User: One tryptophan stands out on the target here, the RapZ C-terminal domain-containing protein from Actinomycetes, because so much of the starting nanobody gathers around it. These are the two chains.
Target sequence: METTPEDLSTLYREDHLQCVITSYGDGHHDAPTGDALRVDTRPLRNPPEDPEARDRMLHSNGLDPEVRRYVMATPGAKELVSQSAEKVRILLQRDNLRRWTGGPQQYRVDVHVVCGGGRHRSVAVAEEIAVHLRAAGIGCEVEHRHIDRPILT
Starting nanobody: QVQLVESGGGPVEAGGSLRLSCAASGRTSGIDSFAWFRQAPGKEREFLSVLTWSTGSASIADSVKGRFTMSRDPAKITVYLQMNGLKPEDTAVYYCAAETIIERIGRFKPKLRTDWGQGTQVTVSS

Modelled complex:
Amino acid sequence: METTPEDLSTLYREDHLQCVITSYGDGHHDAPTGDALRVDTRPLRNPPEDPEARDRMLHSNGLDPEVRRYVMATPGAKELVSQSAEKVRILLQRDNLRRWTGGPQQYRVDVHVVCGGGRHRSVAVAEEIAVHLRAAGIGCEVEHRHIDRPILT
Amino acid sequence: QVQLVESGGGPVEAGGSLRLSCAASGRTSGIDSFAWFRQAPGKEREFLSVLTWSTGSASIADSVKGRFTMSRDPAKITVYLQMNGLKPEDTAVYYCAAETIIERIGRFKPKLRTDWGQGTQVTVSS
């Protein structure tokens, strides 16, 4: 029966897509559509006041470990990530319950993570949520909708 | 393609406890969730609980909440239904079921399969 060399158990766990996380910038007026858990990262701090660090971070994005650490050091950031991941867990459990009891056929949870420009805060937080979900055995994919868009004024 | 074997049923006195087991074998990769159901004579099959395999999180039907709990042993690919405070109205055949993702059709809509065990009888005497 083996149509691929991969262990099917491993394939479904690694590629068993239960959650899709999309980061975006609301300043681009091009938000992702559809029902989703909304995670607002605009209250989190943006590049630091120090001019040299600020310049370096503005020329980077939320995938950069320095930017990621900076964003996550904001008071409340870790809680935002953990609470968002917990909400995903709850929604997945509810979807399984609904499937077994004759309810709607939902197979994944969508998460939309917003900041102003979509390059730093929302990207960093989306990646952190994915880390939490994967550590809990939840398969997820991350899309960064505006990471390559021009920096907004 | 998943075989499910329930065990742990049998006679029990009212107020007693039983732990049902459901061991999965065969093509167990892709199992998304397990569920327990029961069916008493002349009645429709009743949902009892569901466990999400990846997280181990379980939901219990209101009718048995507080008395029944669902859990797993990931190493044995086995789920359990712990039944406490049993009553004569809990008399039924108890079924384990699993929902498996057997094919992904793009990233949005998996192809699913449901497999059921043969059931195990629980008889609660007064």
């Amino acid at each position: 029966m083996e149509t691929t060399p991969e262990d099917l158990s491993t394939l479904y766990r690694e590629d068993h897509l239960q959650c899709v996380i999309t980061s975006y910038g609301d300043g681009h007026h091009d938000a992702p559509t559809g029902d989703a858990l909304r995670v607002d990262t605009r209250p989190l701090r943006n590049p630091p006041e120090d001019p040299e660090a600020r310049d370096r971070m503005l020329h980077s994005n939320g995938l950069d470990p320095e930017v990621r650490r900076y964003v996550m050091a904001t008071p409340g950031a870790k809680e935002l990530v953990s609470q968002s991941a917990e909400k995903v867990r709850i929604l997945l459990q509810r979807d399984n319950l609904r499937r077994w009891t004759g309810g709607p056929q939902q197979y994944r949870v969508d998460v939309h993570v917003v900041c102003g420009g979509g390059r730093h805060r929302s990207v960093a937080v989306a990646e952190e949520i994915a880390v939490h979900l994967r550590a809990a055995g939840i398969g997820c994919e991350v899309e960064h909708r505006h990471i390559d868009r021009p920096i907004l004024t | 393609q998943v075989q499910l074997v329930e065990s742990g049923g049998g006679p029990v006195e009212a107020g007693g406890s039983l732990r049902l087991s459901c061991a999965a074998s065969g093509r167990t990769s892709g199992i998304d969730s397990f569920a327990w159901f029961r069916q008493a004579p002349g009645k429709e099959r009743e949902f009892l609980s569901v466990l999400t395999w990846s997280t181990g999180s379980a939901s219990i039907a209101d009718s048995v909440k507080g008395r029944f709990t669902m859990s797993r042993d990931p190493a044995k690919i086995t789920v359990y239904l712990q039944m406490n405070g049993l009553k004569p109205e809990d008399t039924a055949v108890y079924y384990c079921a699993a929902e498996t993702i057997i094919e992904r059709i793009g990233r949005f809509k998996p192809k699913l399969r449901t497999d059921w065990g043969q059931g195990t009888q629980v008889t609660v005497s007064s």
Which residue is it, and what surrounds it?

Model: It is the target's W100, counting sequentially along each chain as shown. The nanobody's A35, F37, F47, V50, A97 and T114 pack against it, and S33 hydrogen-bonds to it. Beside it, the target's R99 carries a positive charge that the nanobody's D32 and E99 both pair with. Everything we discuss, poses and outcomes alike, is a computer model's judgment of the interface; none of it is measured.

User: The first step combines three mutations: S to F at position 33 (CDR1), T to N at position 52 (CDR2) and E to N at position 99 (CDR3). S33 hydrogen-bonds to the target's W100, T52 to its Q93 and N96, and E99 pairs with R99 while packing on W100. What happens?

Model: The predicted effect is strongly negative, so the start remains the current lead. The model finds no reliable placement, leaving no new contacts to read. F is much bulkier than S, and N lacks the charge E offers R99; either could contribute, but the step can't separate them.

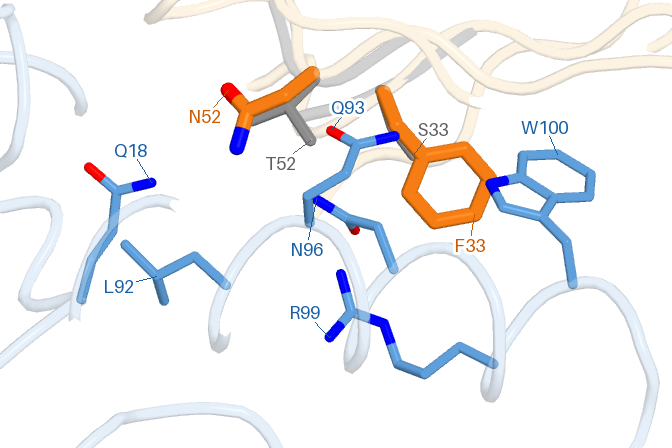
S33F and T52N laid onto the starting pose, near target residues Q93, N96 and W100; old side chains are gray, new ones orange and target residues blue. In every panel, a dashed line is a polar contact in that particular model; a bond that most other predictions lack is treated as absent in the text.

User: Next, T to H at position 55, in CDR2, where T packs on the target's I138.

Model: This is predicted to weaken binding, and the current lead stays. H55 packs on R89 instead of I138, and D32 loses its contacts with H16. A likely reason is that polar H gives up a nonpolar neighbor without gaining a comparable one.

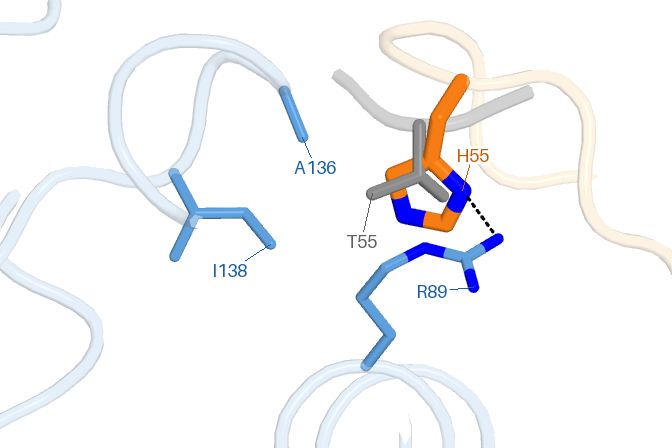
T55H, with target residues R89, A136 and I138.

User: What about G to V at position 30 (CDR1), S to V at position 59 (CDR2) and L to D at position 112 (CDR3)? G30 only grazes the target's Y12, S59 hydrogen-bonds to Q93 and packs on L97, and L112 packs on Y107.

Model: The step comes out far behind in the prediction, and the current lead holds. Again there is no trustworthy pose. V can't replace the side-chain hydrogen bond of S59, and D puts a charge where a greasy side chain sat, but the blame can't be divided.

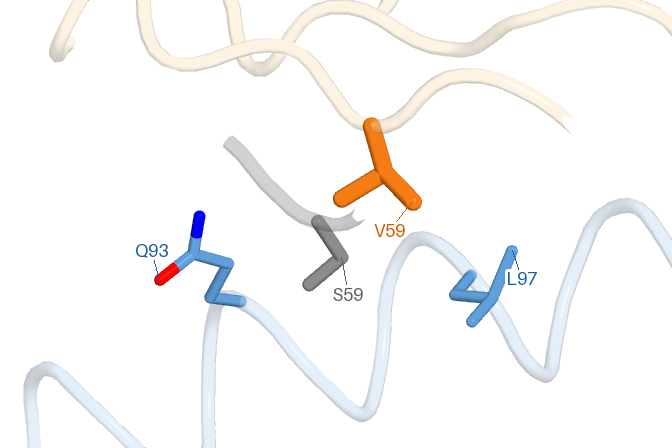
S59V, with target residues Q93 and L97.

User: Then S to A at position 29 and A to G at position 35, both in CDR1, with I to L at position 102 in CDR3. S29 packs on the target's L8 and S9 and hydrogen-bonds to the S9 backbone; A35 packs on W100; I102 lightly touches Y12.

Model: Predicted affinity is much lower, and the current lead is unchanged. The binding pose is lost in the model. Removing the S29 hydroxyl and trimming the contact with W100 may both cost something, though nothing here isolates either.

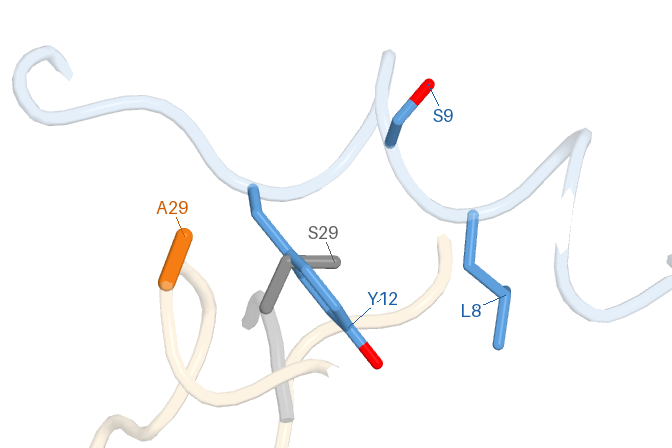
S29A, with target residues L8, S9 and Y12.

User: Now a single mutation, T to V at position 52. This is the CDR2 residue that hydrogen-bonds to the target's Q93 and N96.

Model: It is expected to hurt, and the current lead stays. V52 still packs on N96, but V has no side-chain group to hydrogen-bond with, which probably explains the loss. S33 picks up a hydrogen bond to N96, while V50 loses its backbone bond to Q93.

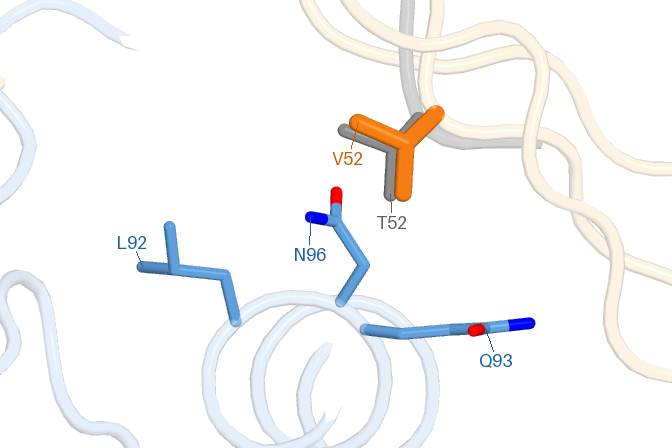
T52V, with target residues L92, Q93 and N96.

User: Position 33 again, alone this time: S to R, replacing the small CDR1 residue that hydrogen-bonds to the target's W100.

Model: Binding is predicted to weaken sharply, so the current lead remains. The model can't place this variant with any confidence. R is long and positively charged, and the target's own R99 is nearby, so both size and charge plausibly count against it.

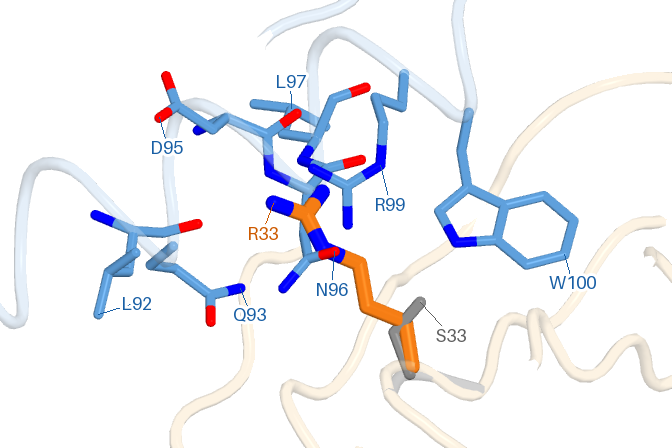
S33R laid onto the starting pose, near target residues N96, R99 and W100.

User: The next step takes R to Q at position 27 (CDR1), with S to R at positions 54 and 57 (CDR2). R27 barely reaches the target's L8, S54 hydrogen-bonds to Q18, and S57 hydrogen-bonds to R89 and packs on Q93.

Model: The predicted effect is negative, and the current lead is kept. R54 now bonds to the G137 backbone, and R57 forms a salt bridge with E86 while still packing on Q93. But R57 also lies near R89, and that like charge may offset the gains. D32 loses H16 too.

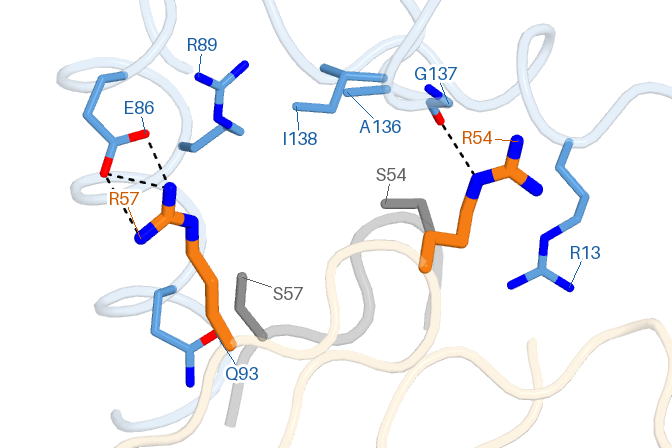
S54R and S57R, with target residues E86, R89, Q93 and G137.

User: And A to L at position 35 with I to V at position 102? A35 packs on the target's W100 from CDR1, while I102, in CDR3, just grazes Y12.

Model: That falls far behind in the prediction; the current lead survives. No dependable pose emerges. L is larger than A and might crowd W100, but the paired mutation keeps this a guess.

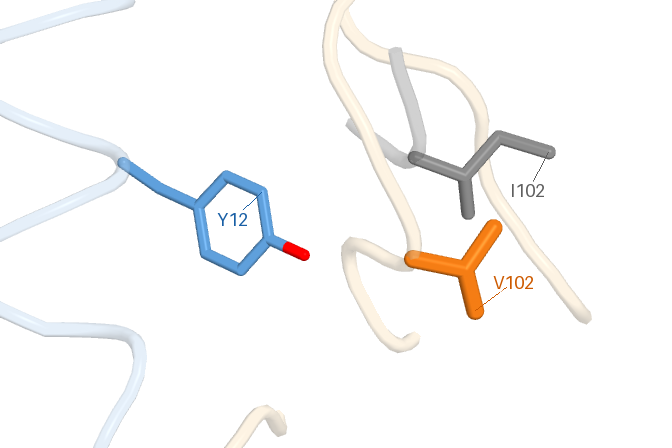
I102V, with target residue Y12.

User: Consider two CDR3 mutations, E to W at position 99 and P to F at position 110. E99 has its salt bridge with the target's R99 and its packing on W100; P110 packs on Y107.

Model: Predicted affinity drops heavily, and the current lead stands. The model loses its grip on the pose. W could in principle stack on an aromatic neighbor, but it can't supply the negative charge that pairs with R99. P110F may contribute as well.

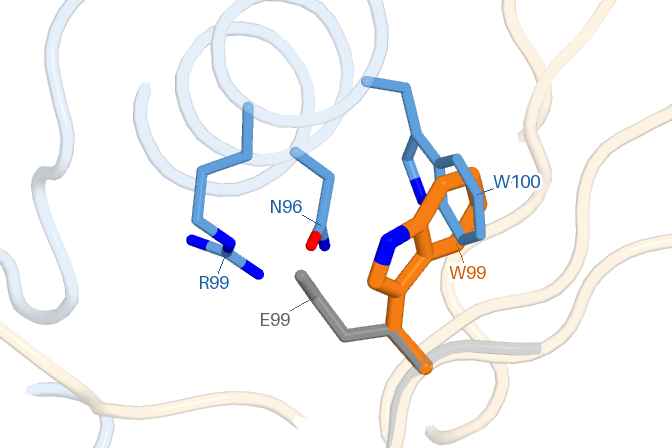
E99W laid onto the starting pose, near target residues N96, R99 and W100.

User: Back to position 55, with T to I. The T packs on the target's I138.

Model: This comes out ahead in the prediction and becomes the current lead. I55 keeps I138 and adds packing on R89, while R104 gains Y12 and S57 loses its hydrogen bond to R89. A larger nonpolar side chain probably covers this patch better.

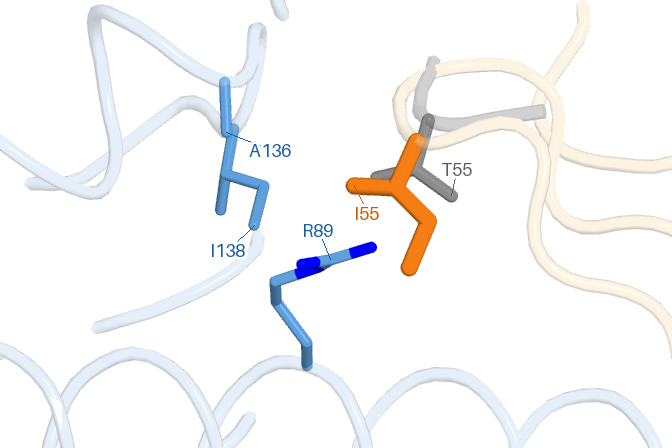
T55I, with target residues R89, A136 and I138.

User: From that lead, I to F at position 55 comes with F to G at position 108 in CDR3. I55 packs on the target's R89 and I138, F108 on V20 and R108.

Model: Binding is predicted to strengthen, and the double mutant is the new current lead. F55 holds R89 and I138 and adds L92, while G108 hardly touches R108. The pose shifts, and R107 now packs on V20. The broader aromatic surface at 55 may help, but the two mutations aren't separated.

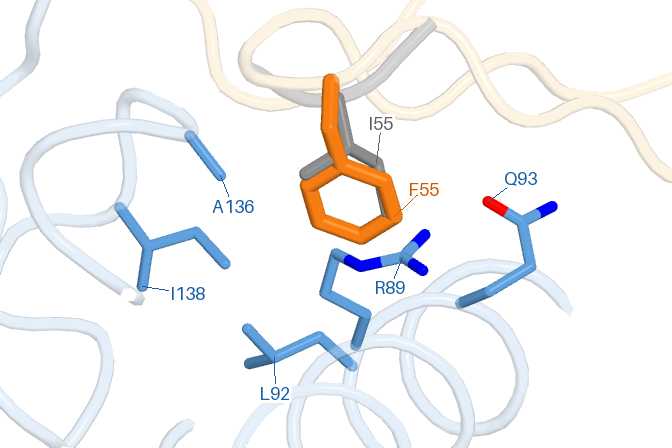
I55F, with the old binder laid onto the new pose and target residues R89, L92 and I138.

User: The next step has V to M at position 50 (CDR2), with A to I at position 97 and E to Y at position 99 (CDR3). V50 packs on the target's L97 and W100, A97 on W100, and E99 pairs with R99 and packs on W100.

Model: It is predicted to weaken binding greatly, so the current lead stays. There is no settled pose to interpret. All three mutations alter the surroundings of W100, and Y also lacks the charge of E, but no single one can be blamed.

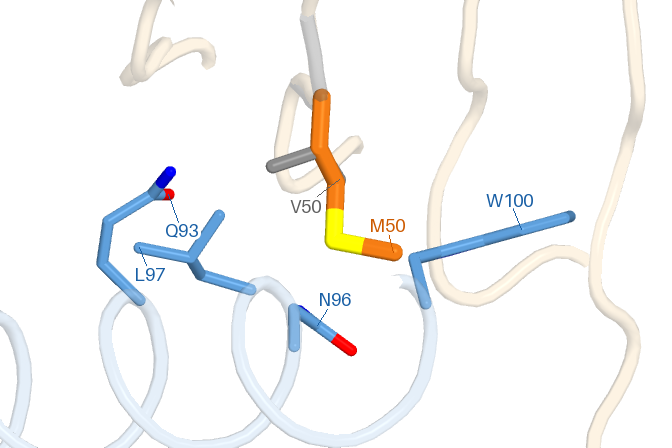
V50M laid onto the earlier pose, near target residues Q93, L97 and W100.

User: How about A to T at position 35 and A to L at position 58? A35 packs on the target's W100; A58, in CDR2, only brushes Q93.

Model: The predicted effect is strongly negative, and the current lead is retained. The modelled complex doesn't hold together convincingly. T is bulkier and more polar than A against W100, which may matter, though A58L is an equal suspect.

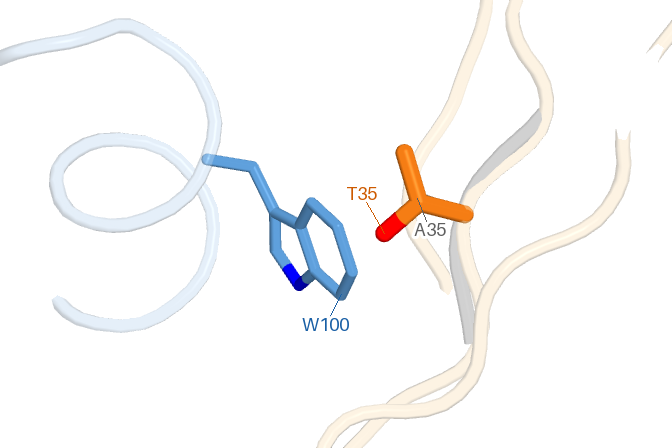
A35T laid onto the earlier pose, near target residue W100.

User: Then D to N at position 32 (CDR1), with E to R at position 99 and I to R at position 101 (CDR3). D32 hydrogen-bonds to the target's N96 and pairs with its R99, E99 pairs with R99 and packs on W100, and I101 packs on H16.

Model: This lands behind in the prediction, leaving the current lead in place. N32 keeps N96, the new R99 of the nanobody bonds to the backbone of the target's R99 and still packs on W100, and R101 adds a hydrogen bond to H16. Yet both acids facing the target's R99 are gone, which likely outweighs those gains.

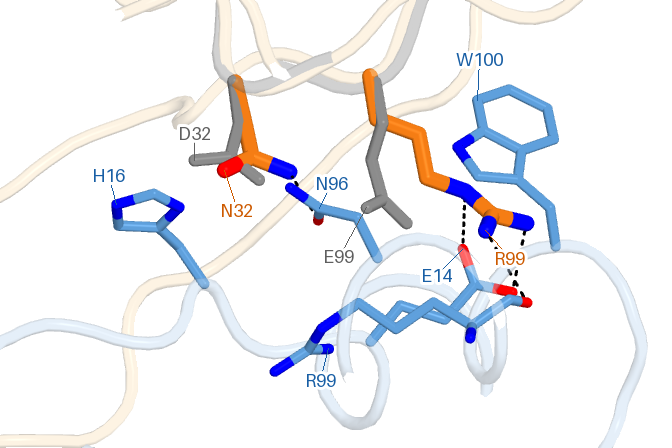
D32N and E99R, with the old binder laid onto the new pose and target residues N96, R99 and W100.

User: I to L at position 102, now by itself? In the current lead, this CDR3 residue has no steady contact with the target.

Model: Predicted affinity is essentially unchanged, so the current lead isn't replaced. L102 makes no steady contact either, and although the pose shifts, swapping similar nonpolar residues away from the interface plausibly matters little.

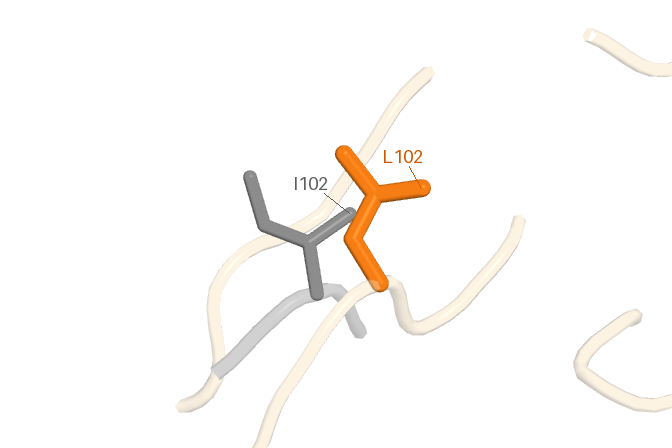
I102L, with no target residue close enough to be drawn.

User: And S to T at position 33? S33 packs on the target's N96 and hydrogen-bonds to W100.

Model: The predicted effect is neutral, and the current lead remains. T33 keeps both contacts, and S57 gains a hydrogen bond to R89. T is still small and keeps the hydroxyl, which fits the lack of change.

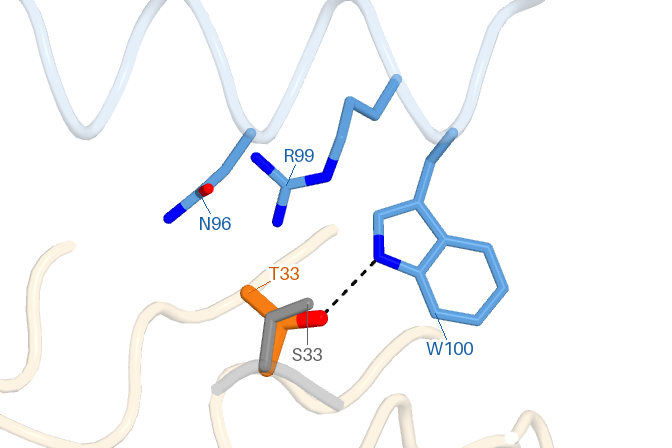
S33T, with target residues N96, R99 and W100.

User: Next come V to I at position 50 and F to M at position 55, both in CDR2. V50 packs on the target's L97 and W100, F55 on R89, L92 and I138.

Model: The pair is expected to hurt, and the current lead stays. I50 adds N96, but M55 trades L92 for Q93, and F47 loses W100 as the pose shifts. Losing the aromatic ring at 55 may be part of it; the step doesn't isolate that.

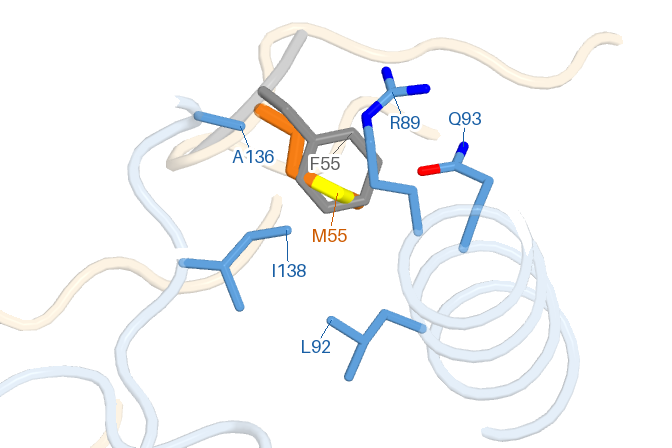
F55M, with target residues R89, L92, Q93 and I138.

User: This step repeats S to T at position 33 and adds I to H at position 101 and E to G at position 103, both in CDR3. S33 touches the target's N96 and W100, I101 packs on H16, and E103 has no steady contact.

Model: It is predicted to strengthen binding and takes over as the current lead. T33 keeps its contacts. H101 still packs on H16 and bonds to the E14 backbone, while G103 lightly touches Y12 and R13. Nearby, the backbones of I102 and R104 gain hydrogen bonds to Y12 and R13. As S33T alone is neutral, the gain probably needs I101H, E103G or both.

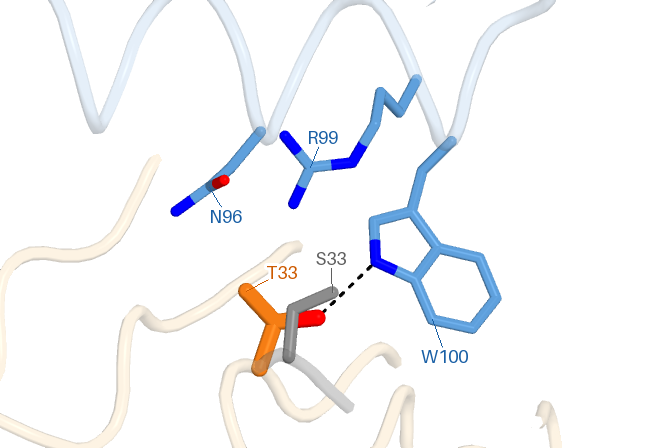
S33T in the triple mutant, with target residues N96, R99 and W100.

User: So which design is the best overall, and how far is it from the start?

Model: It is this current lead, predicted to be far better than the start. It carries S33T, T55F, I101H, E103G and F108G.
Best design: QVQLVESGGGPVEAGGSLRLSCAASGRTSGIDTFAWFRQAPGKEREFLSVLTWSFGSASIADSVKGRFTMSRDPAKITVYLQMNGLKPEDTAVYYCAAETHIGRIGRGKPKLRTDWGQGTQVTVSS

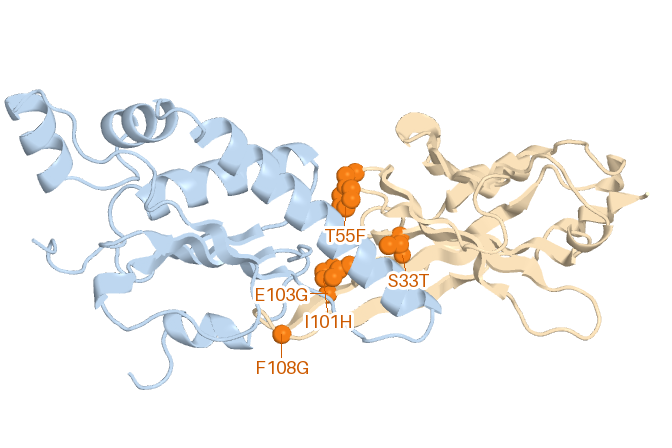
The whole complex, with the target pale blue, the binder pale orange and the side chains that differ from the start shown as orange spheres.

User: What, then, does this target want from a binder?

Model: The predictions favor a snug nonpolar pocket for the target's W100, built from A35, F37, F47, V50, A97 and W116. Every step that changes A35 or V50 loses, though always alongside other mutations. Position 33 favors a small hydroxyl residue: S and T score alike, while R alone is strongly disfavored.

Next to W100, the target's R99 calls for negative charge, supplied by D32 and E99. N, W, Y and R at position 99 all sit in losing steps, again never alone. At position 52, T suits Q93 and N96 because it can hydrogen-bond, and V alone is worse.

Position 55 wants a broad nonpolar side chain over R89, L92 and I138. I beats T on its own, and F is in the next winning step; H loses alone, and M loses in a pair. In CDR3, H101 and G103 look favorable together, while R104 and R107 meet the target's acids D15, E141 and E143, though no step tests those two arginines. The things to avoid are bulk or positive charge at position 33, lost acids opposite R99, and polar H at position 55.